User: The target is a DUF4783 domain-containing protein from Cytophagales.

Target sequence: MLKFFYVLLPVSLLLCAQQATAQTPPPVLQAFSSAFGKGDTAGLNSLLHEEVELVERGKSGTYQRQVVAGKLADFFRANPPAGFQLRHQGSSADGQLYAIGQLTTQSGSSVKVLIRARALPGNQYKIIKLDLL

Starting binder: SERERLEEIKRELRRLVEGGKAREARRFLKRNAEEMKEVIIMFFKLHNIDGSDEESREKYFDSLSDEEFLQVMRDILRVMKAYLQQ

Predicted complex (target, then binder):
Amino acid sequence: MLKFFYVLLPVSLLLCAQQATAQTPPPVLQAFSSAFGKGDTAGLNSLLHEEVELVERGKSGTYQRQVVAGKLADFFRANPPAGFQLRHQGSSADGQLYAIGQLTTQSGSSVKVLIRARALPGNQYKIIKLDLL
Amino acid sequence: SERERLEEIKRELRRLVEGGKAREARRFLKRNAEEMKEVIIMFFKLHNIDGSDEESREKYFDSLSDEEFLQVMRDILRVMKAYLQQ
């Protein structure tokens, strides 16, 4: 049942193509891009939901926010950032936001990052999943 | 190179999708699934759909109507664009 609901979401996004020419990312994704590109784990912690699913090269777990911030600090120590750019974004039928971005490291390598965020009461979005590819 | 091959795949898939050629696009996807694997898995992750193995991914696509399939392919083309950007 839910699978068919998710399939219809891409259709709705195509019908709303009028939004494509001036794609300003939602505030949560703008803040994420800025903080992630600087390795700002304190800024990232404020964007995280209380529990976040973190996937690192296929190794998955769900952790409290502060644990994820610590894991991100370790990641930035091993991969010093030079910048981050959003490449694709959208929303699902349940109102969750998703994005694909790319981290450029100071060594010149790149890491693709998948992001999902969910709306909380008061129109505040928090990140519920990160996949570091 | 992988990049050049994926650009060719994207171009041909777009042509089939814009032409409304769902059956041809399904055959094209199956023929190119291995080369498109990372893009397809990325699509499944973004939409929170179970795509952990090839059988699961094939079942998902087979469950779609032709209209739904073509619209999913339009989204996959956008994911391919993001995947190919440097």

All structures and effects on binding here are a prediction model's presumably reasonable guesses, not measurements.

The first round makes L46T/Y60F/R74D in the binder. Leu46 packs against target Tyr98, Ile100 and Leu114, with a backbone hydrogen bond to Arg116; the other two lack steady contacts. What happens?

Expert: Predicted affinity falls sharply, and no reliable pose emerges. Small, polar threonine may cover that hydrophobic patch poorly, though the other substitutions could contribute. The starting design remains the reference.

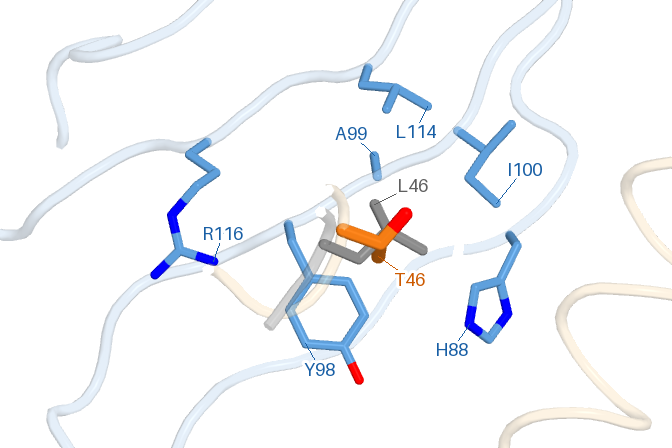
L46T overlaid on the earlier pose, old side chain gray and new orange, with target Tyr98, Ile100 and Leu114 in blue. Each close-up shows one of several predicted models, with close polar atoms joined by dashes; the discussion ignores those that don't recur across predictions.

User: What about M42I/L46H/D75N? Met42 shares target Ile100 and Leu114 with Leu46, while Asp75 has no regular partner.

Expert: Computed binding goes far down, leaving the placement uncertain. Polar histidine and branched isoleucine may fit the patch badly.

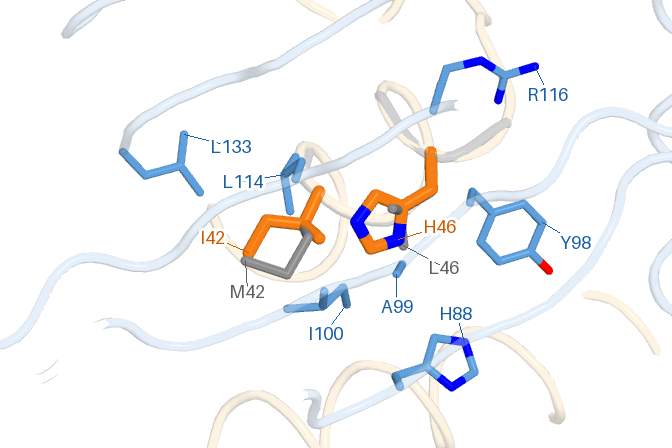
L46H and M42I overlaid on the earlier pose, near target Tyr98, Ile100 and Leu114.

User: And H47M/Q86D? His47 rests on target Tyr98, and Gln86 makes a backbone hydrogen bond to target Arg87.

Expert: This is a much poorer predicted binder, with no dependable pose. Losing histidine's ring beside the tyrosine is one possible cause.

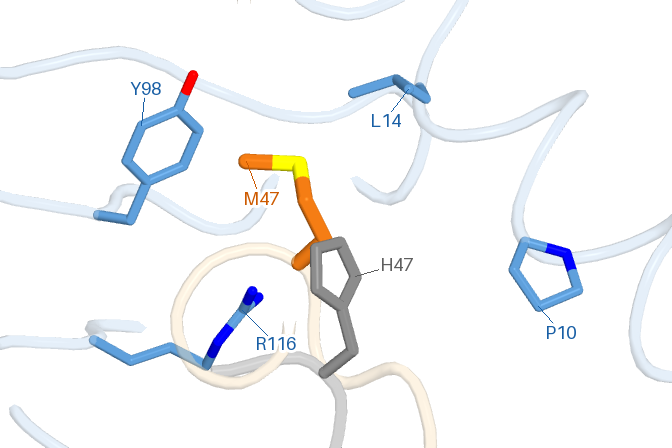
H47M with target Tyr98 and Arg116.

User: In S63L/Q71L/V72I, only Gln71 starts with a target contact, Leu14. How does it fare?

Expert: It is far inferior by the score. Its position is unresolved, and the contacts don't explain why.

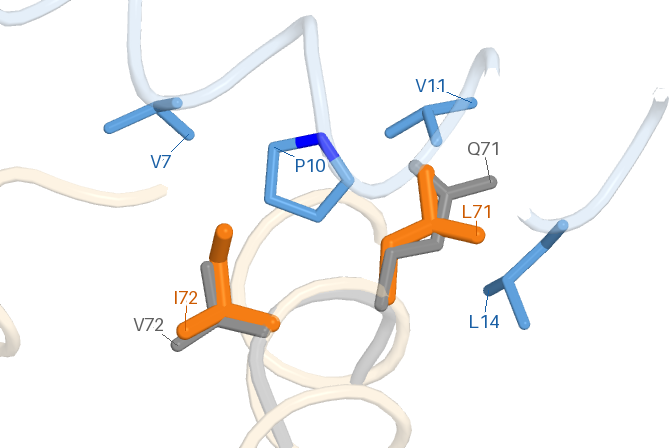
Q71L and V72I overlaid on the earlier pose, near target Val11 and Leu14.

User: A82W/Q85W replaces two residues lying against target Arg87. What follows?

Expert: The modelled interface deteriorates badly. No clear pose forms, perhaps because two indole rings crowd this spot.

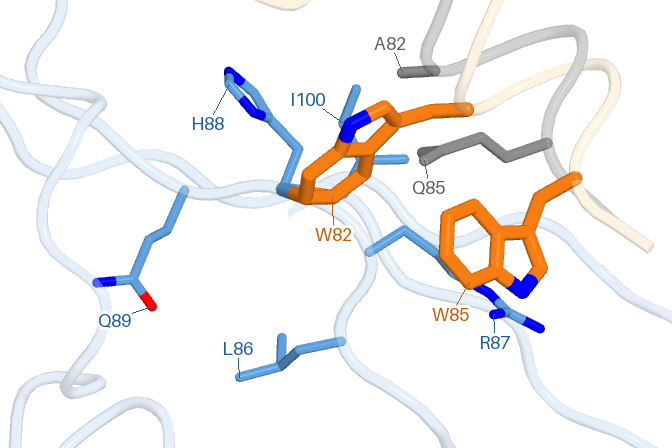
A82W and Q85W with target Arg87 and His88.

User: What of K45L/A82F? Lys45 touches target Leu114 and forms a salt bridge with Asp131, while Ala82 meets target Arg87.

Expert: Predicted affinity falls, and the docking is uncertain. Leucine cannot form the salt bridge, and phenylalanine may be too bulky.

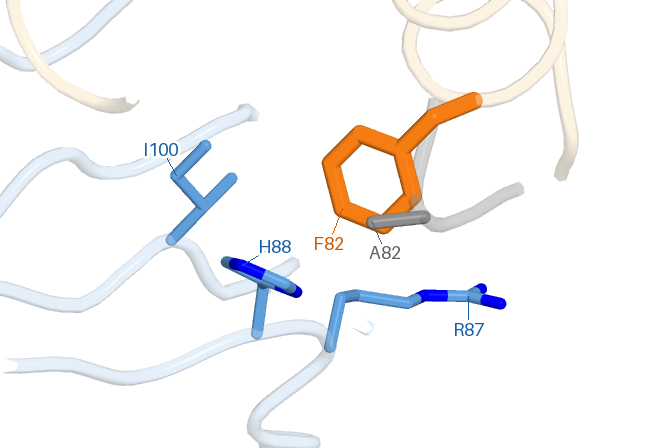
A82F with target Arg87, His88 and Ile100.

User: L46Y/A82I/Q86R changes the leucine on the hydrophobic patch and two partners of target Arg87. The result?

Expert: Computed binding goes down steeply, without a trustworthy pose. All three side chains grow, so crowding is plausible.

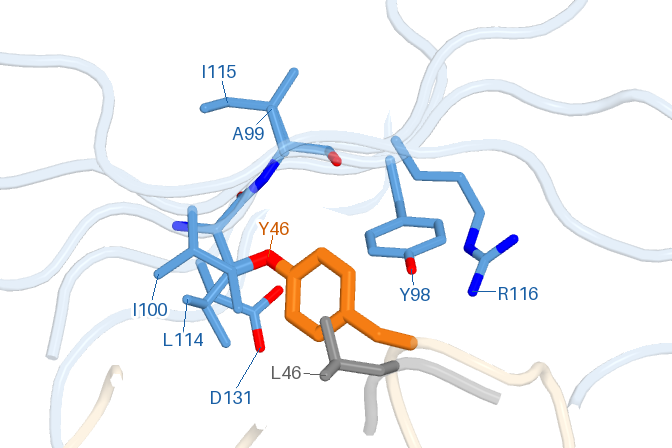
L46Y with target Tyr98, Ile100 and Leu114.

User: How about M42W/Q71A? Met42, on helix 2, covers target Ile100 and Leu114; Gln71, on helix 4, meets target Leu14.

Expert: Predicted affinity rises greatly, making this the reference. Trp42 keeps both partners and adds target Lys112 and Leu133, while Ala71 has no steady contact. The pose shifts: binder His47, Asp75 and Ala82 gain hydrogen bonds to target Tyr98, His88 and Lys112 respectively. Binder Lys45 leaves target Leu114, Ala82 leaves Arg87, and Leu46 loses its bond to Arg116. The broad indole probably covers the hydrophobic surface better, though its effect isn't isolated.

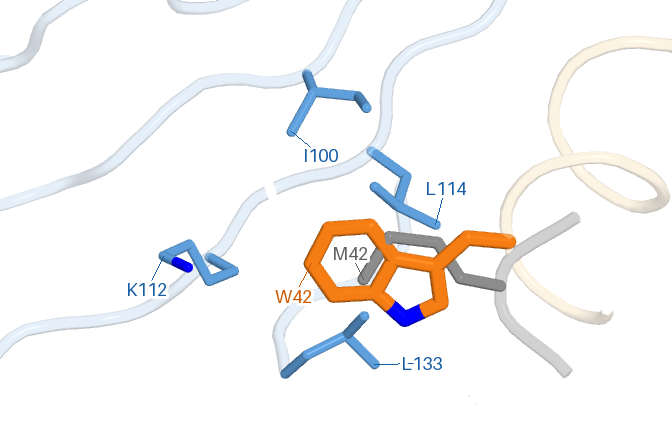
M42W with target Ile100, Lys112, Leu114 and Leu133.

User: Next is I49L/D75E. Loop residue Ile49 lacks a steady contact, and Asp75 hydrogen-bonds to target His88 and Tyr98. What changes?

Expert: The modelled interface deteriorates severely. In a shifted pose, Leu49 grazes target Val55, Glu75 holds neither bond, and Gln86 loses its bond to target Arg87. Those losses may explain the drop, but either substitution could cause them.

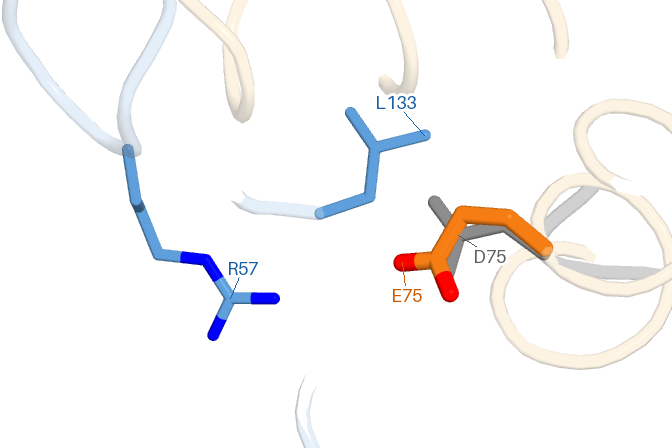
D75E with target Arg57 and Leu133, the old binder overlaid on the new pose.

User: And V79N/A82G/Q85R? Val79 and Ala82 sit on target Ile100, Gln85 sits on target Arg87, and Ala82 and Gln85 make backbone hydrogen bonds to target Lys112.

Expert: It is a far poorer predicted binder and cannot be placed reliably. Asparagine and glycine probably give up hydrophobic packing, and glycine may loosen helix 4.

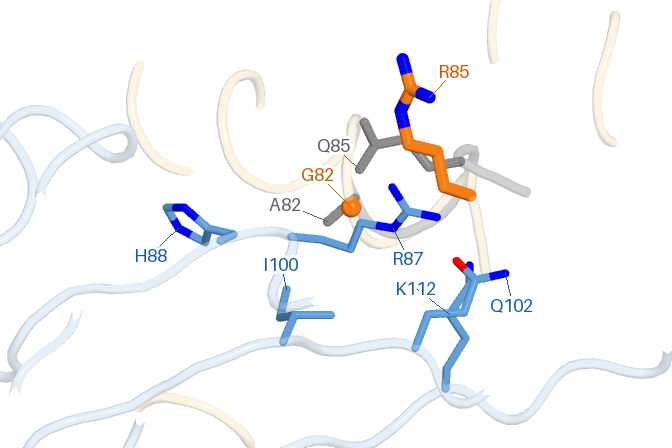
A82G and Q85R overlaid on the earlier pose, near target Arg87, Ile100 and Lys112.

User: What does N48G/D75E/R78K do? Asn48 touches target Arg116, Asp75 bonds to target His88 and Tyr98, and Arg78 leans on that histidine.

Expert: Computed binding goes up, and this becomes the reference. Glu75 keeps both bonds and also packs against target Tyr98. Lys78 stays on the histidine, Gly48 only brushes target Arg116, and Lys45 regains target Leu114. Glutamate's extra reach may help, but its showing alongside I49L suggests that context matters.

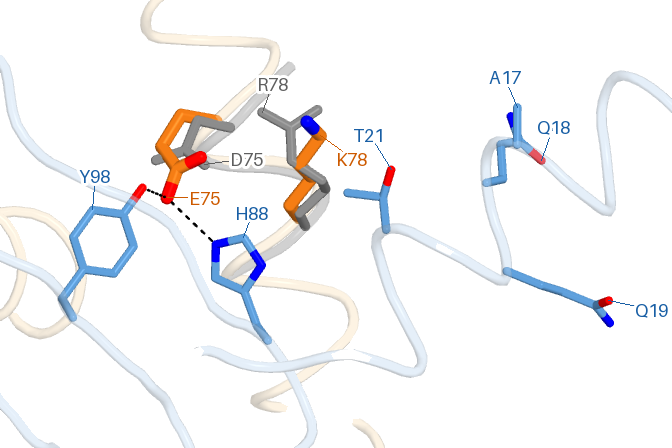
D75E and R78K with target His88 and Tyr98.

User: Then V79L/Q85I? Val79 contacts target Ile100, and Gln85 contacts target Arg87 and Lys112.

Expert: By the score, it is greatly inferior. Ile85 keeps those contacts, but Leu79 only skims target His88 and Ile100. Gln86 trades its bond from target Arg87 to Gln102, Ala82 loses its bond to target Lys112, and Lys45 leaves target Leu114. Leucine's shape may seat the helix poorly.

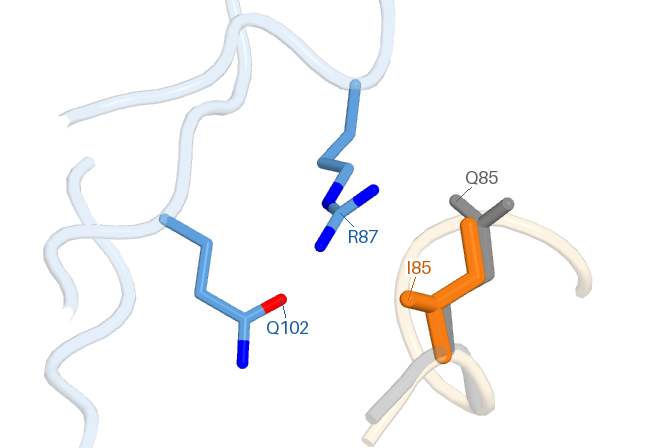
Q85I with target Arg87 and Gln102, the old binder overlaid on the new pose.

User: K45L/Q85I changes that same glutamine and the lysine contacting target Leu114 and Asp131. How does it compare?

Expert: Predicted affinity falls a long way, with no settled pose. The lost salt bridge is a plausible cause, although Q85I also appears in the previous drop.

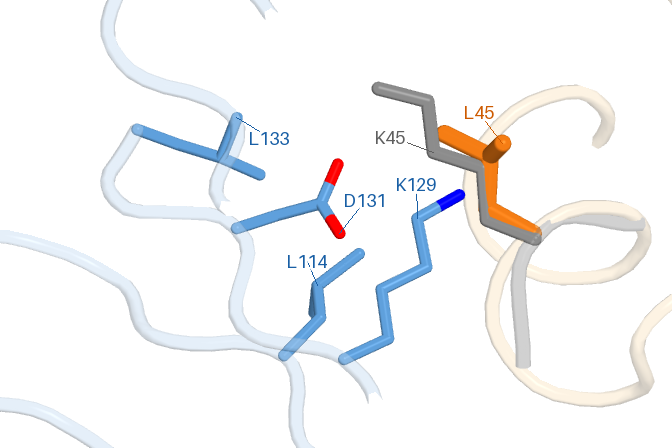
K45L overlaid on the earlier pose, near target Leu114 and Asp131.

User: And K45R/L46K? Lys45 pairs with target Asp131, and Leu46 covers target Tyr98, Ile100 and Leu114.

Expert: Computed binding goes down heavily. The binder docks differently, with Arg45 lacking a steady partner and Lys46 bonding backbone to backbone with target Gly58. The hydrophobic patch probably disfavors a buried charge.

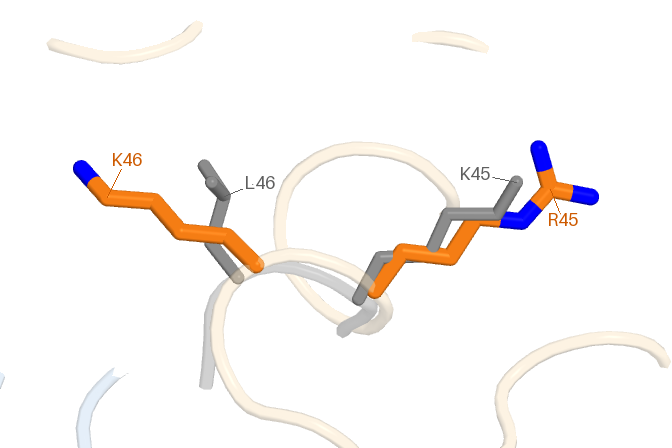
L46K and K45R, the old binder overlaid on the new pose, with no target residue close enough to draw.

User: In K59R/E68A/V79I, only Val79 has a steady partner, target Ile100. What is the effect?

Expert: The modelled interface improves, and this is now the reference. Ile79 stays on target Ile100, Arg59 and Ala68 make no lasting contact, and Gln86 adds a backbone hydrogen bond to target Gln102. Isoleucine may fill more space while keeping valine's beta branching, though the other substitutions could matter.

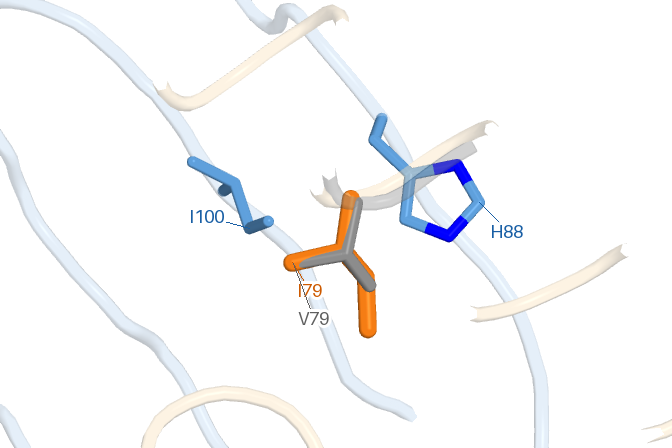
V79I with target His88 and Ile100.

User: What about E75D/I79V/Q86P? Glu75 engages target His88 and Tyr98, Ile79 meets target Ile100, and Gln86 bonds to target Arg87 and Gln102.

Expert: This is a poorer predicted binder. Asp75 keeps its hydrogen bonds but stops packing against the tyrosine, Val79 retains its partner, and Pro86 bonds only to target Gln102. Reduced packing and the missing bond may both contribute.

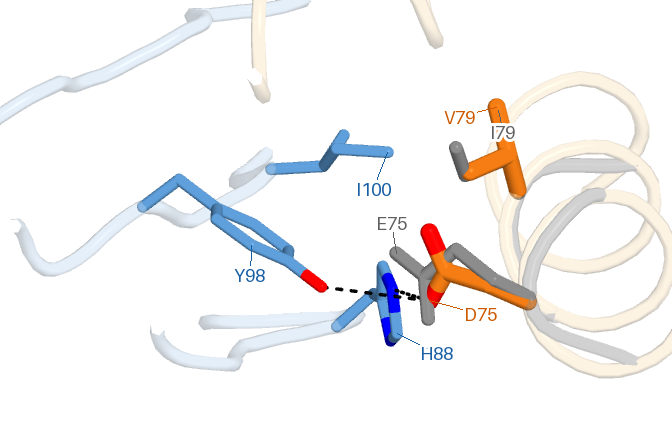
E75D and I79V with target His88, Tyr98 and Ile100, the old binder overlaid on the new pose.

User: How does H47Y/Q85S fare? His47 packs against and hydrogen-bonds to target Tyr98, while Gln85 holds target Arg87 and Lys112.

Expert: Predicted affinity falls sharply. Tyr47 lies against target Ser92 and Tyr98 without the hydrogen bond, and Ser85 scarcely reaches target Arg87, Gln102 and Lys112. Tyrosine may be too long to bond there, and serine too short to pack.

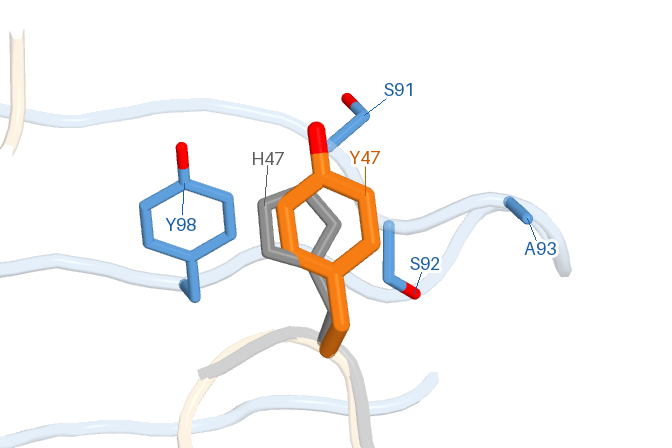
H47Y with target Ser92 and Tyr98.

User: And K45E/K78L/I79L? Lys45 contacts target Asp131 and Leu114, Lys78 target His88, and Ile79 target Ile100.

Expert: It is far inferior by the score, with no convincing pose. Glutamate likely repels the target aspartate, and Leu79 may again fit poorly.

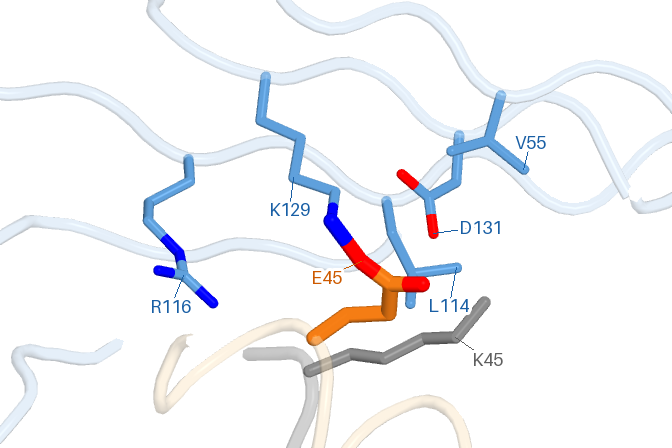
K45E with target Leu114, Lys129 and Asp131.

User: Which design is best overall?

Expert: The reference carrying M42W/N48G/K59R/E68A/Q71A/D75E/R78K/V79I. It is a far better predicted binder than the start, with a confidently modelled interface.

Final sequence: SERERLEEIKRELRRLVEGGKAREARRFLKRNAEEMKEVIIWFFKLHGIDGSDEESRERYFDSLSDEAFLAVMREILKIMKAYLQQ

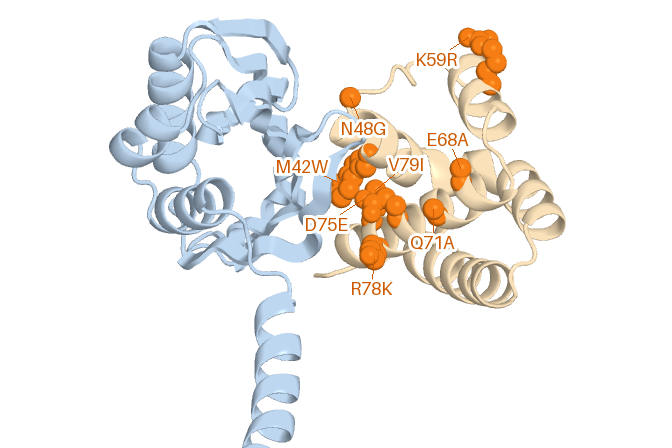
The final complex, target pale blue and binder pale orange, with side chains that differ from the start as orange spheres.

User: What does this target want from a binder?

Expert: The predictions favor hydrophobic cover over the target's strands around Tyr98, Ile100 and Leu114. On the binder, that means a broad aromatic at 42, leucine at 46, a beta-branched hydrophobe at 79 and compact alanine at 82.

Around that core, they favor binder Lys45 pairing with target Asp131, His47 bonding to target Tyr98, Glu75 reaching target His88 and Tyr98, and Lys78 resting on target His88. Binder positions 82, 83, 85 and 86 add backbone hydrogen bonds to target Lys112, Arg87 and Gln102.

They disfavor losing the positive charge at 45, polar or charged residues at 46, leucine or asparagine at 79, bulk or glycine at 82, and replacing His47 or Gln85. Because substitutions always come in groups here, each preference remains an inference.